The surface this binder covers is a largely nonpolar stretch of helices, flanked by strands and loops that carry charged side chains. It belongs to a bacterial transcriptional regulator of the Crp/Fnr family, and the 76-residue minibinder lays two helices across it. All structures here are computer models, and all binding effects are predicted from them, not measured.

Target sequence: MRAPYGLEIIESCLSCPHREDRLFCNLPPPAVQKLAAIPSAAAYPKGATLFVEGQSARGVFILCSGKVKLSTSSADGKSLILRISEQGEVLGLPATVTGKPYELTADVIEPTQANFISRTDFLLFLREHGEAALRVAQQLGETYHLAIAEMRTIGLSRSAAEKLARFLLDLAANHDEEKGEVKLTLTLTHEEIAQMIGASRETVTRLFADFKKKDFLQVKGSTLIIRNKAGLESVVAA

Starting binder: MLKFFKNFSKESIKLFLKEVDYLKELNKAFIEILEYHLENTKDEEFKKKLEEILKKMKKQAKEFDKELKKFEEKLQ

Folding the sequences together gives this model.
């Protein structure tokens, strides 16, 4: 296989260096052997689409590397990004398990390896390997916690400023703080951030300018430097 | 009633509620899948794990329904 999109391809779940660190993939040997045999592995460039809201459910995608944006749209074309998925996540579960059309669109936002399992093979896999079913249920439990947190956030009538600050603080939590600053690469556009927090692109742009003016953050190219984490925390608390 | 909470969140709320419906259906389907395994496993240690996760899933579903009801009341 060529080195598609600069990816180092994981050839088999049996030799995957990440398997033991991932909720779903860390399975007993019989299940791992099956998991290594069932999927069709593929590499996807940034901008590729794994599945589209409304398509008949074909199966699930195991995200072996990369990042995928999960979104939904209203009839008038406005979009909400529900989350950015992480490596090791199984995508397409609600549709595949229930037999309903995909409820979200899955767009690749950086070079990605996704291993596809057909609906038939996946349902049989869950029936034959109870530990795999248990791991999917654990992933679902995490999704429930996130949904409850989001309902509380929306129900508190939070301003766009509070939502952006919370979004930035969540990004910062996954990075080490050095000398009171958090430095990270922001791969999302203002339009994408707007879709994630339920605001207009113009509002997000204005808020970034406001936060920059207040010295809460600095932007240099694709690098975001959070200079005053406490300042952002005060926006959330207000 | 969505007008009460400002325009920019109205569409986000509708889209989020659609996702909630899918999540509830998935949870019901997985309870059934795990109950199948609970009935068919001979491994006592795995049976205990299944009982624990099923109890947790049912508790989480109740908590989720409670929070959803609060959320929907605030939208009125």
């Amino acid at each position: 296989m060529r080195a598609p999109y600069g990816l180092e391809i994981i050839e088999s779940c049996l030799s995957c260096p990440h398997r033991e660190d991932r909720l779903f993939c860390n399975l007993p040997p019989p299940a791992v052997q099956k998991l290594a045999a069932i999927p069709s592995a593929a590499a996807y460039p940034k901008g590729a689409t794994l599945f589209v809201e409304g398509q008949s459910a074909r199966g699930v995608f195991i995200l072996c590397s990369g990042k995928v944006k999960l979104s939904t749209s209203s009839a008038d074309g406005k979009s909400l990004i529900l989350r950015i998925s992480e490596q090791g996540e199984v995508l397409g579960l609600p549709a595949t398990v229930t037999g309903k059309p995909y409820e979200l669109t899955a767009d690749v936002i950086e070079p990605t390896q996704a291993n596809f399992i057909s609906r038939t093979d996946f349902l049989l896999f869950l029936r034959e390997h109870g530990e795999a079913a248990l791991r999917v249920a654990q992933q679902l439990g995490e999704t429930y916690h996130l949904a409850i947190a989001e309902m509380r956030t929306i129900g508190l009538s939070r301003s766009a400023a509070e939502k952006l600050a919370r979004f930035l603080l969540d990004l910062a939590a996954n990075h080490d703080e050095e000398k009171g600053e958090v430095k990270l690469t922001l791969t999302l556009t203002h339009e994408e951030i707007a879709q994630m927090i339920g605001a207009s692109r113009e509002t997000v742009t204005r808020l970034f300018a406001d936060f920059k003016k207040k010295d809460f953050l600095q932007v240099k190219g694709s690098t975001l430097i959070i200079r005053n984490k406490a300042g952002l925390e005060s926006v959330v608390a207000a | 009633m969505l007008k009460f909470f400002k325009n920019f969140s109205k569409e986000s709320i509708k889209l989020f509620l659609k996702e909630v419906d899918y999540l509830k259906e998935l949870n019901k389907a997985f309870i059934e899948i795990l109950e199948y395994h609970l009935e068919n496993t001979k491994d006592e240690e795995f049976k205990k794990k299944l009982e624990e996760i099923l109890k947790k899933m049912k508790k989480q579903a109740k908590e989720f329904d409670k929070e959803l009801k609060k959320f929907e009341e605030k939208l009125q």

Each trial makes one or more swaps in the template, meaning the best binder so far. Swaps carry forward only when the trial improves on it.

How would you classify the effect of Y36W on affinity: enhancing, neutral or detrimental?

Prediction: Neutral. On the binder's first helix, tryptophan rests against the target's Arg127 just as tyrosine does, and the larger ring finds no new partner.

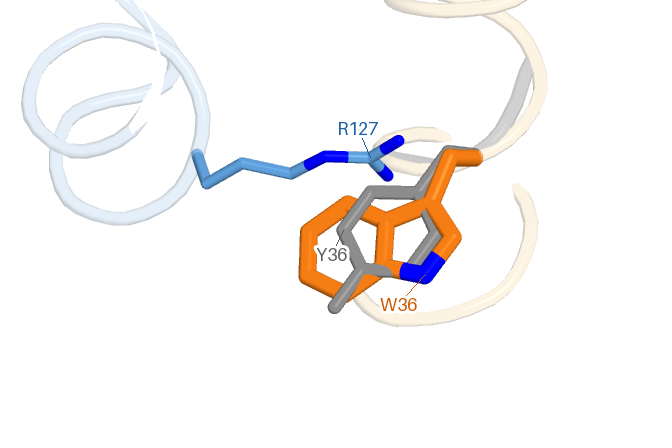
Y36W beside target Arg127, with the old side chain gray, the new one orange and target residues blue. Throughout, dashed lines are the polar contacts of just the one model drawn; only those that persist from model to model count as bonds in the text.

Is the L26F variant expected to bind the target more strongly?

Prediction: Yes, it appears to, and it becomes the template. Both side chains reach from the first helix to the target's Leu93, Pro94, Val97 and Leu140. Phenylalanine may fill this nonpolar pocket better in this background, though the gain could also involve new contacts elsewhere, such as binder Phe8 with target Ile154.

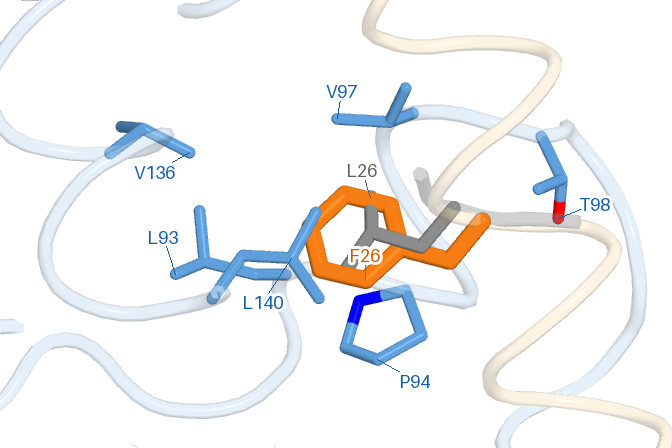
L26F among target Leu93, Pro94, Val97 and Leu140.

E25D would impair recognition of the target: true or not?

Prediction: Not true; recognition stays steady. Aspartate is one carbon shorter than glutamate, yet it still makes the salt bridge from the first helix to the target's Lys100.

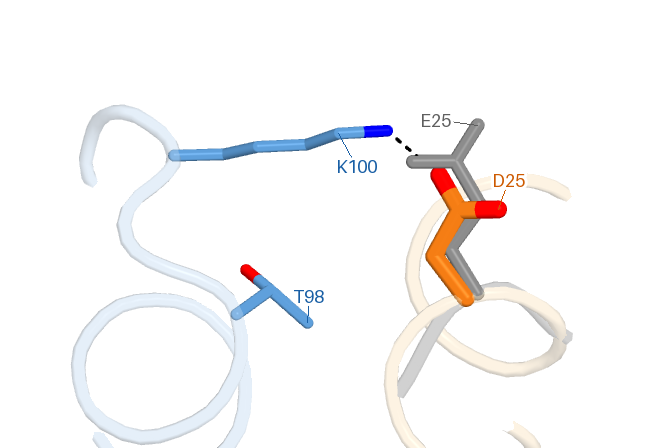
E25D near target Thr98 and Lys100.

If you tried Y22A/I33S/E67D, what would you anticipate for binding?

Prediction: A large decline. On the binder's first helix, Ala22 still touches target Glu103, while Ser33 loses isoleucine's faint contact with target Val97, Leu126 and Ala133. On the second, Asp67 keeps the salt bridge to target Arg152 but no longer lies against it. Lost nonpolar bulk may be the cost, but no single swap can be blamed.

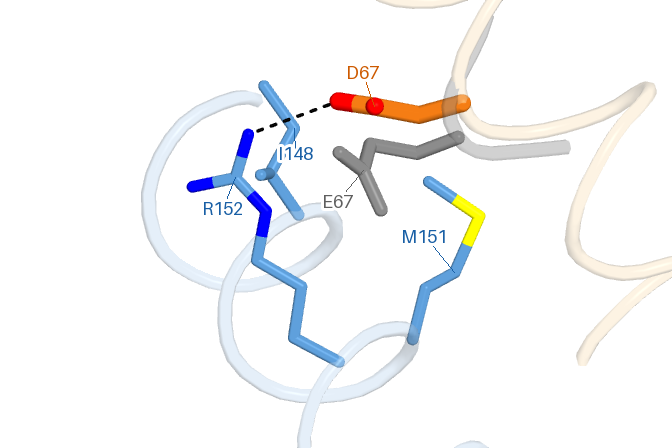
E67D near target Ile148, Met151 and Arg152.

Is K74Q enhancing, neutral or detrimental for affinity?

Prediction: Neutral. Near the end of the second helix, either residue lies against the target's Gly155, a contact that seems not to need a charge.

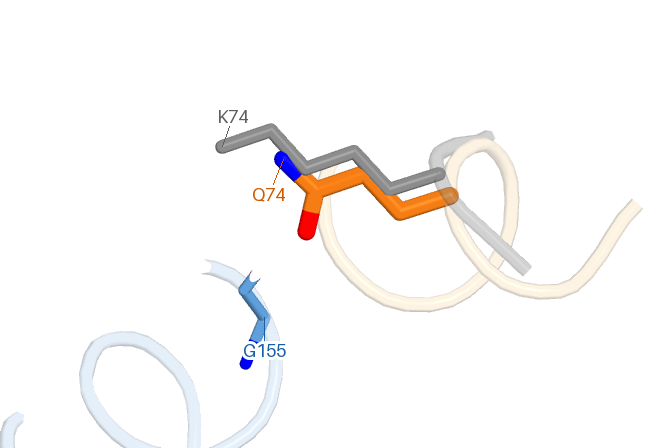
K74Q beside target Gly155.

Should the E19Q/Y22I/F30M variant bind more strongly?

Prediction: Yes, it appears stronger, and all three first-helix swaps join L26F in the template. The binder's Glu19 sits close to the target's Glu53 and Glu103. Glutamine removes that like-charge pairing and hydrogen-bonds to the Glu103 backbone. Binder Ile22 touches Glu103 as tyrosine does, while Met30 keeps target Val97, Ala133 and Val136 and trades Leu126 and Ala137 for Leu140. Relief of repulsion is a plausible cause, although the trial cannot separate the swaps.

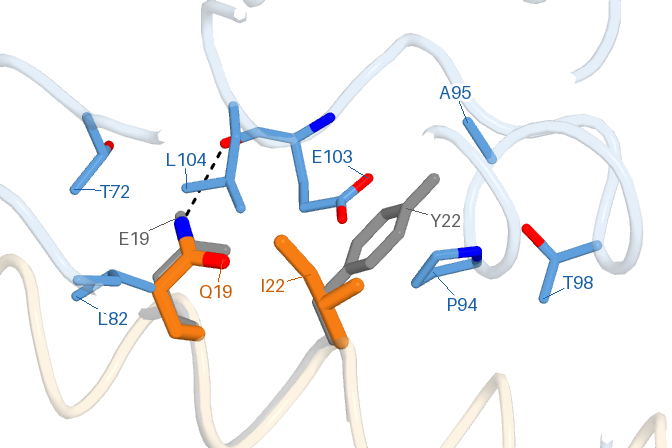
E19Q/Y22I near target Thr72, Leu82, Pro94, Glu103 and Leu104.

Is it true that E63K would impair recognition?

Prediction: Not true; recognition holds. This second-helix position still touches the target's Ile148, but its salt bridge with target Arg152 gives way to neighboring positive charges. The contacts do not explain why this is tolerated.

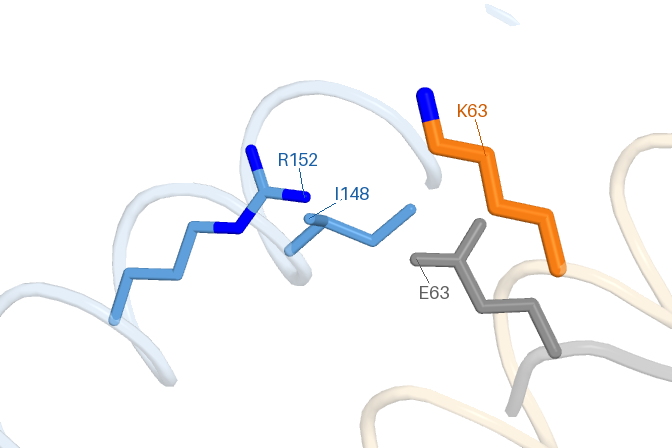
E63K beside target Ile148 and Arg152.

What would you anticipate for binding with N27H/Q60L/E67N?

Prediction: Essentially no change. The binder's His27, on the first helix, keeps asparagine's contacts with target Leu140 and Tyr144. On the second helix, Leu60 gives up a hydrogen bond to the backbone of target Gly141 but reaches His145. Binder Asn67 replaces the salt bridge to target Arg152 with a hydrogen bond, so losses and gains may balance.

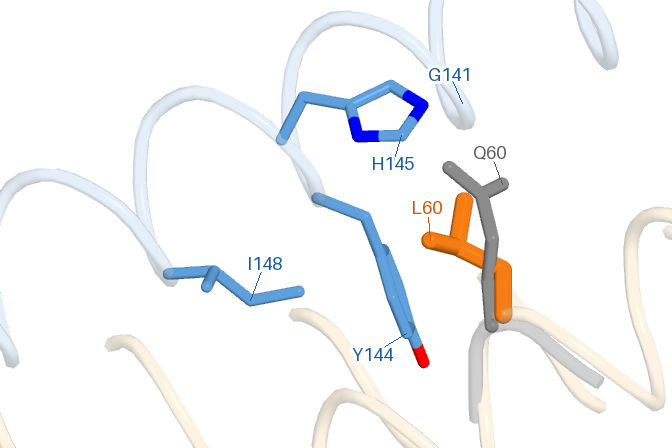
Q60L among target Gly141, Tyr144, His145 and Ile148.

Would you class F5L/N27H/F71V as enhancing, neutral or detrimental?

Prediction: Neutral. Position 5, in the binder's opening loop, only grazes the target with either side chain, and position 27 keeps its partners. On the second helix, valine still reaches the target's Met151 and Ile154, suggesting that position 71 can do without a ring.

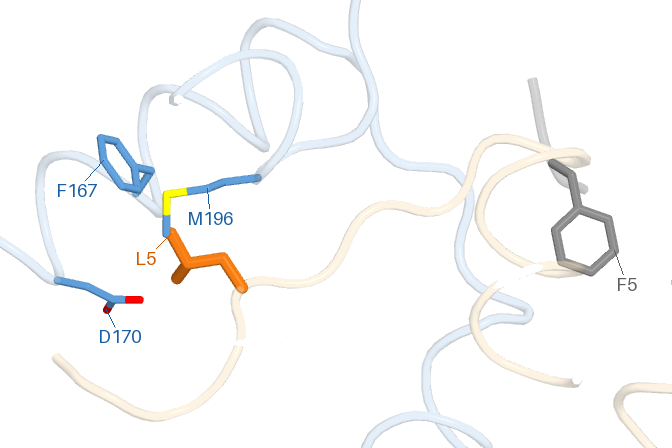
F5L with target Phe167, Asp170 and Met196, the old binder laid onto the new pose.

Is N27H alone expected to strengthen binding?

Prediction: No, it appears comparable. Histidine lies against the target's Leu140 and Tyr144 as asparagine does. A backbone hydrogen bond between binder Ser9 and target Gly198 disappears without evident cost.

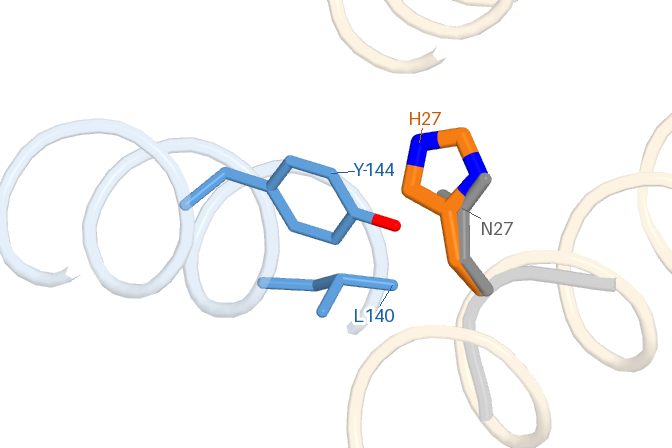
N27H beside target Leu140 and Tyr144.

K74T would impair recognition: true or not?

Prediction: Not true; recognition stays steady. Threonine touches the target's Ser159 in place of Gly155. Together with the glutamine result, this suggests an undemanding site at the end of the second helix.

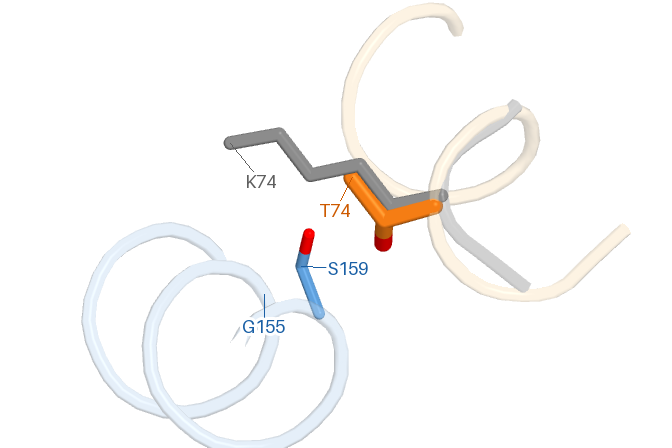
K74T near target Gly155 and Ser159, the old binder laid onto the new pose.

If you tried L15V/F26Y/Q60L, how would binding respond?

Prediction: Essentially no change. On the binder's first helix, the shorter Val15 retains target Thr72 and Leu80 but loses Ser73, Ser74 and Ser79. Binder Tyr26 keeps all of phenylalanine's pocket contacts despite its hydroxyl. Binder Leu60 again loses the hydrogen bond to target Gly141 and gains His145.

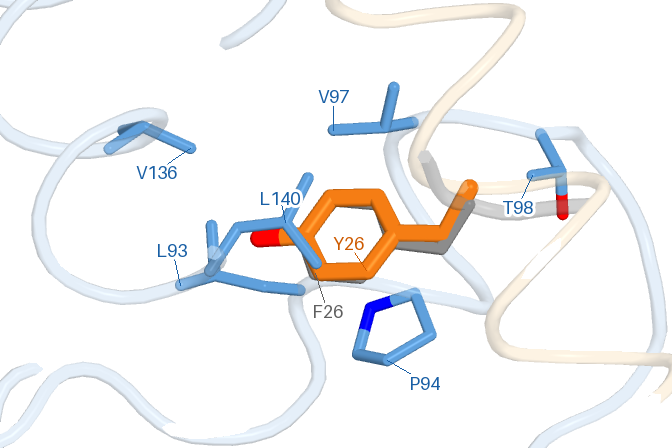
F26Y among target Leu93, Pro94, Val97, Val136 and Leu140.

Is the effect of S9N/F46I/F64K on affinity enhancing, neutral or detrimental?

Prediction: Detrimental. In the binder's loop, Asn9 preserves the backbone hydrogen bond with target Gly198. On the second helix, Ile46 loses target Gly130 and only brushes Glu131, while Lys64 keeps target Tyr144 and Ile148 but loses Ala147 and Met151. Putting a charge where a ring covers nonpolar surface is a likely cost, though the other swaps may contribute.

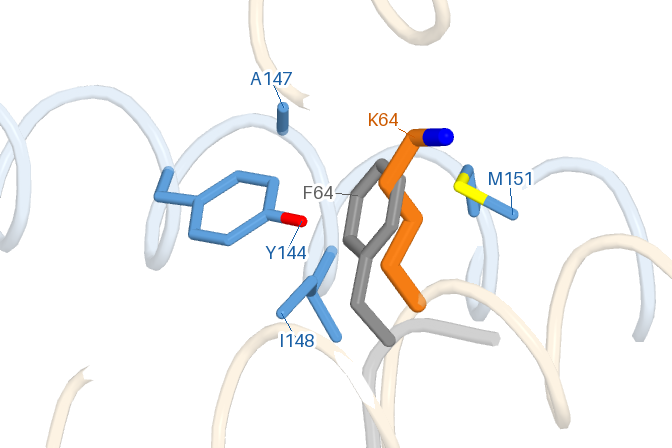
F64K against target Tyr144, Ala147, Ile148 and Met151.

Should the F46L variant bind more strongly?

Prediction: No, it appears comparable. From the second helix, leucine keeps the target's Gly130 and lets go of Glu131, so an aromatic ring seems dispensable here.

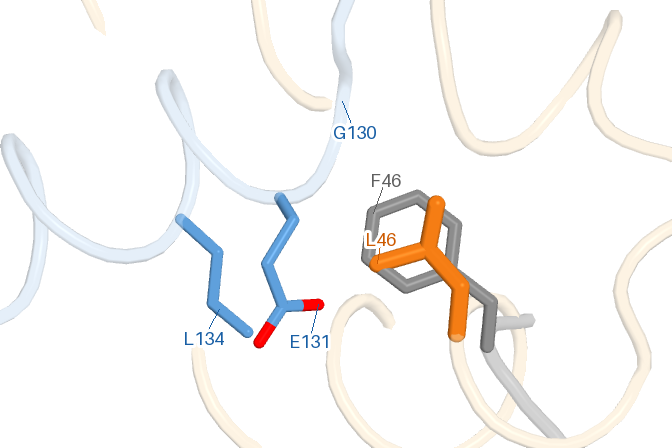
F46L near target Gly130, Glu131 and Leu134.

Is it true that N7D/F26L/N27H would impair recognition?

Prediction: Not true; recognition holds. Loop position 7 leaves the target's Ser159 and just skims Gly198, while position 27 keeps its partners. Back in the pocket, binder Leu26 loses only target Val136. Since this reverses an earlier gain without a clear penalty, phenylalanine's advantage may depend on the surrounding sequence.

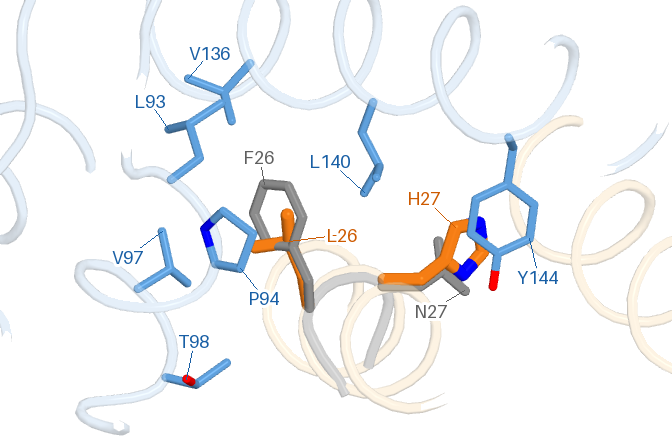
F26L/N27H near target Leu93, Val97, Val136, Leu140 and Tyr144.

What outcome for binding would you expect from E11D/I33F/F71A?

Prediction: Essentially no change. On the binder's first helix, Asp11 no longer sits near the like charge of target Asp76 and forms a salt bridge with Lys78. Binder Phe33 settles against target Leu123, Leu126 and Arg127, whereas isoleucine hardly reaches the surface. On the second helix, Ala71 keeps target Ile154 but loses Met151, perhaps offsetting those additions.

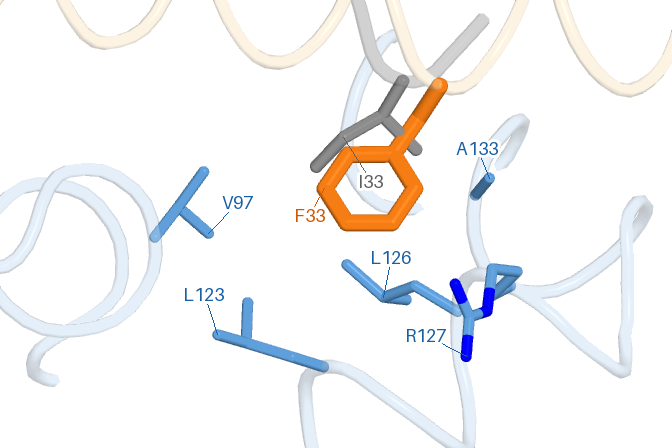
I33F among target Val97, Leu123, Leu126, Arg127 and Ala133.

How would you classify E11M/M57Y/F71Y: enhancing, neutral or detrimental?

Prediction: Strongly detrimental. The binder's Met11 keeps target Lys78 and removes a like charge near Asp76. On the second helix, Tyr57 keeps methionine's contact with target Ala137, hydrogen-bonds to its backbone and reaches Leu140, which binder Asn27 no longer touches. Binder Tyr71 retains target Ile154 but loses Met151. The tyrosines may disturb the fit, but the contacts do not clearly explain so large a drop.

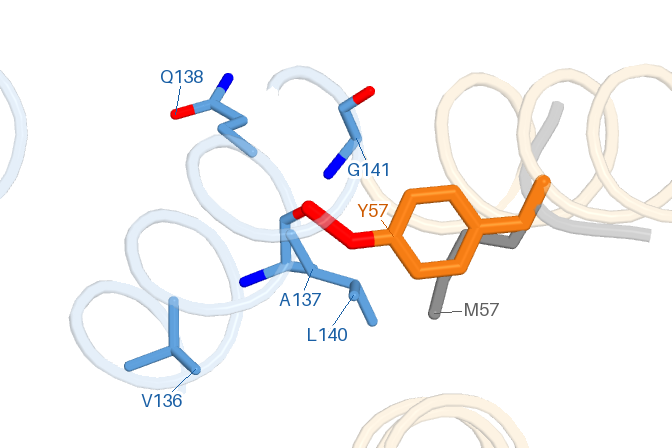
M57Y near target Val136, Ala137, Leu140 and Gly141.

The best design overall carries E19Q/Y22I/L26F/F30M. It is predicted to bind better than the starting binder, and its interface is modelled with confidence.

Final binder: MLKFFKNFSKESIKLFLKQVDILKEFNKAMIEILEYHLENTKDEEFKKKLEEILKKMKKQAKEFDKELKKFEEKLQ

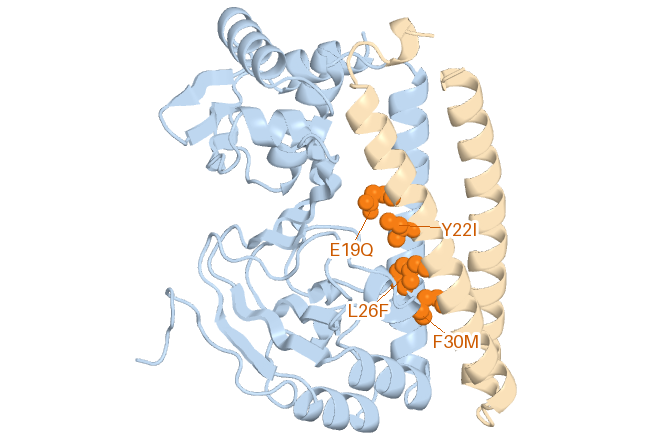
The final complex, with the target pale blue, the binder pale orange and the side chains of E19Q/Y22I/L26F/F30M as orange spheres.

The predictions favor a binder that covers the target's helices with nonpolar side chains. On the binder's first helix, Leu23, Phe26 and Met30 gather around target Leu140, with tyrosine or leucine tolerated at 26 in the combinations tried. On the second, Phe64 covers target Tyr144, Ala147, Ile148 and Met151. Beside the target's acidic Glu103, the favored design has a neutral hydrogen-bonding residue at 19 and isoleucine at 22, which are supported only as a set with Met30.

Binder positions 25, 27, 36, 46, 63 and 74 each accept at least one single swap with little predicted effect, and a new salt bridge or hydrogen bond does not ensure a gain. The changes to avoid are known only as combinations: shrinking 22, 33 and 67 together, placing lysine at 64 alongside Asn9 and Ile46, and placing tyrosines at 57 and 71 alongside Met11.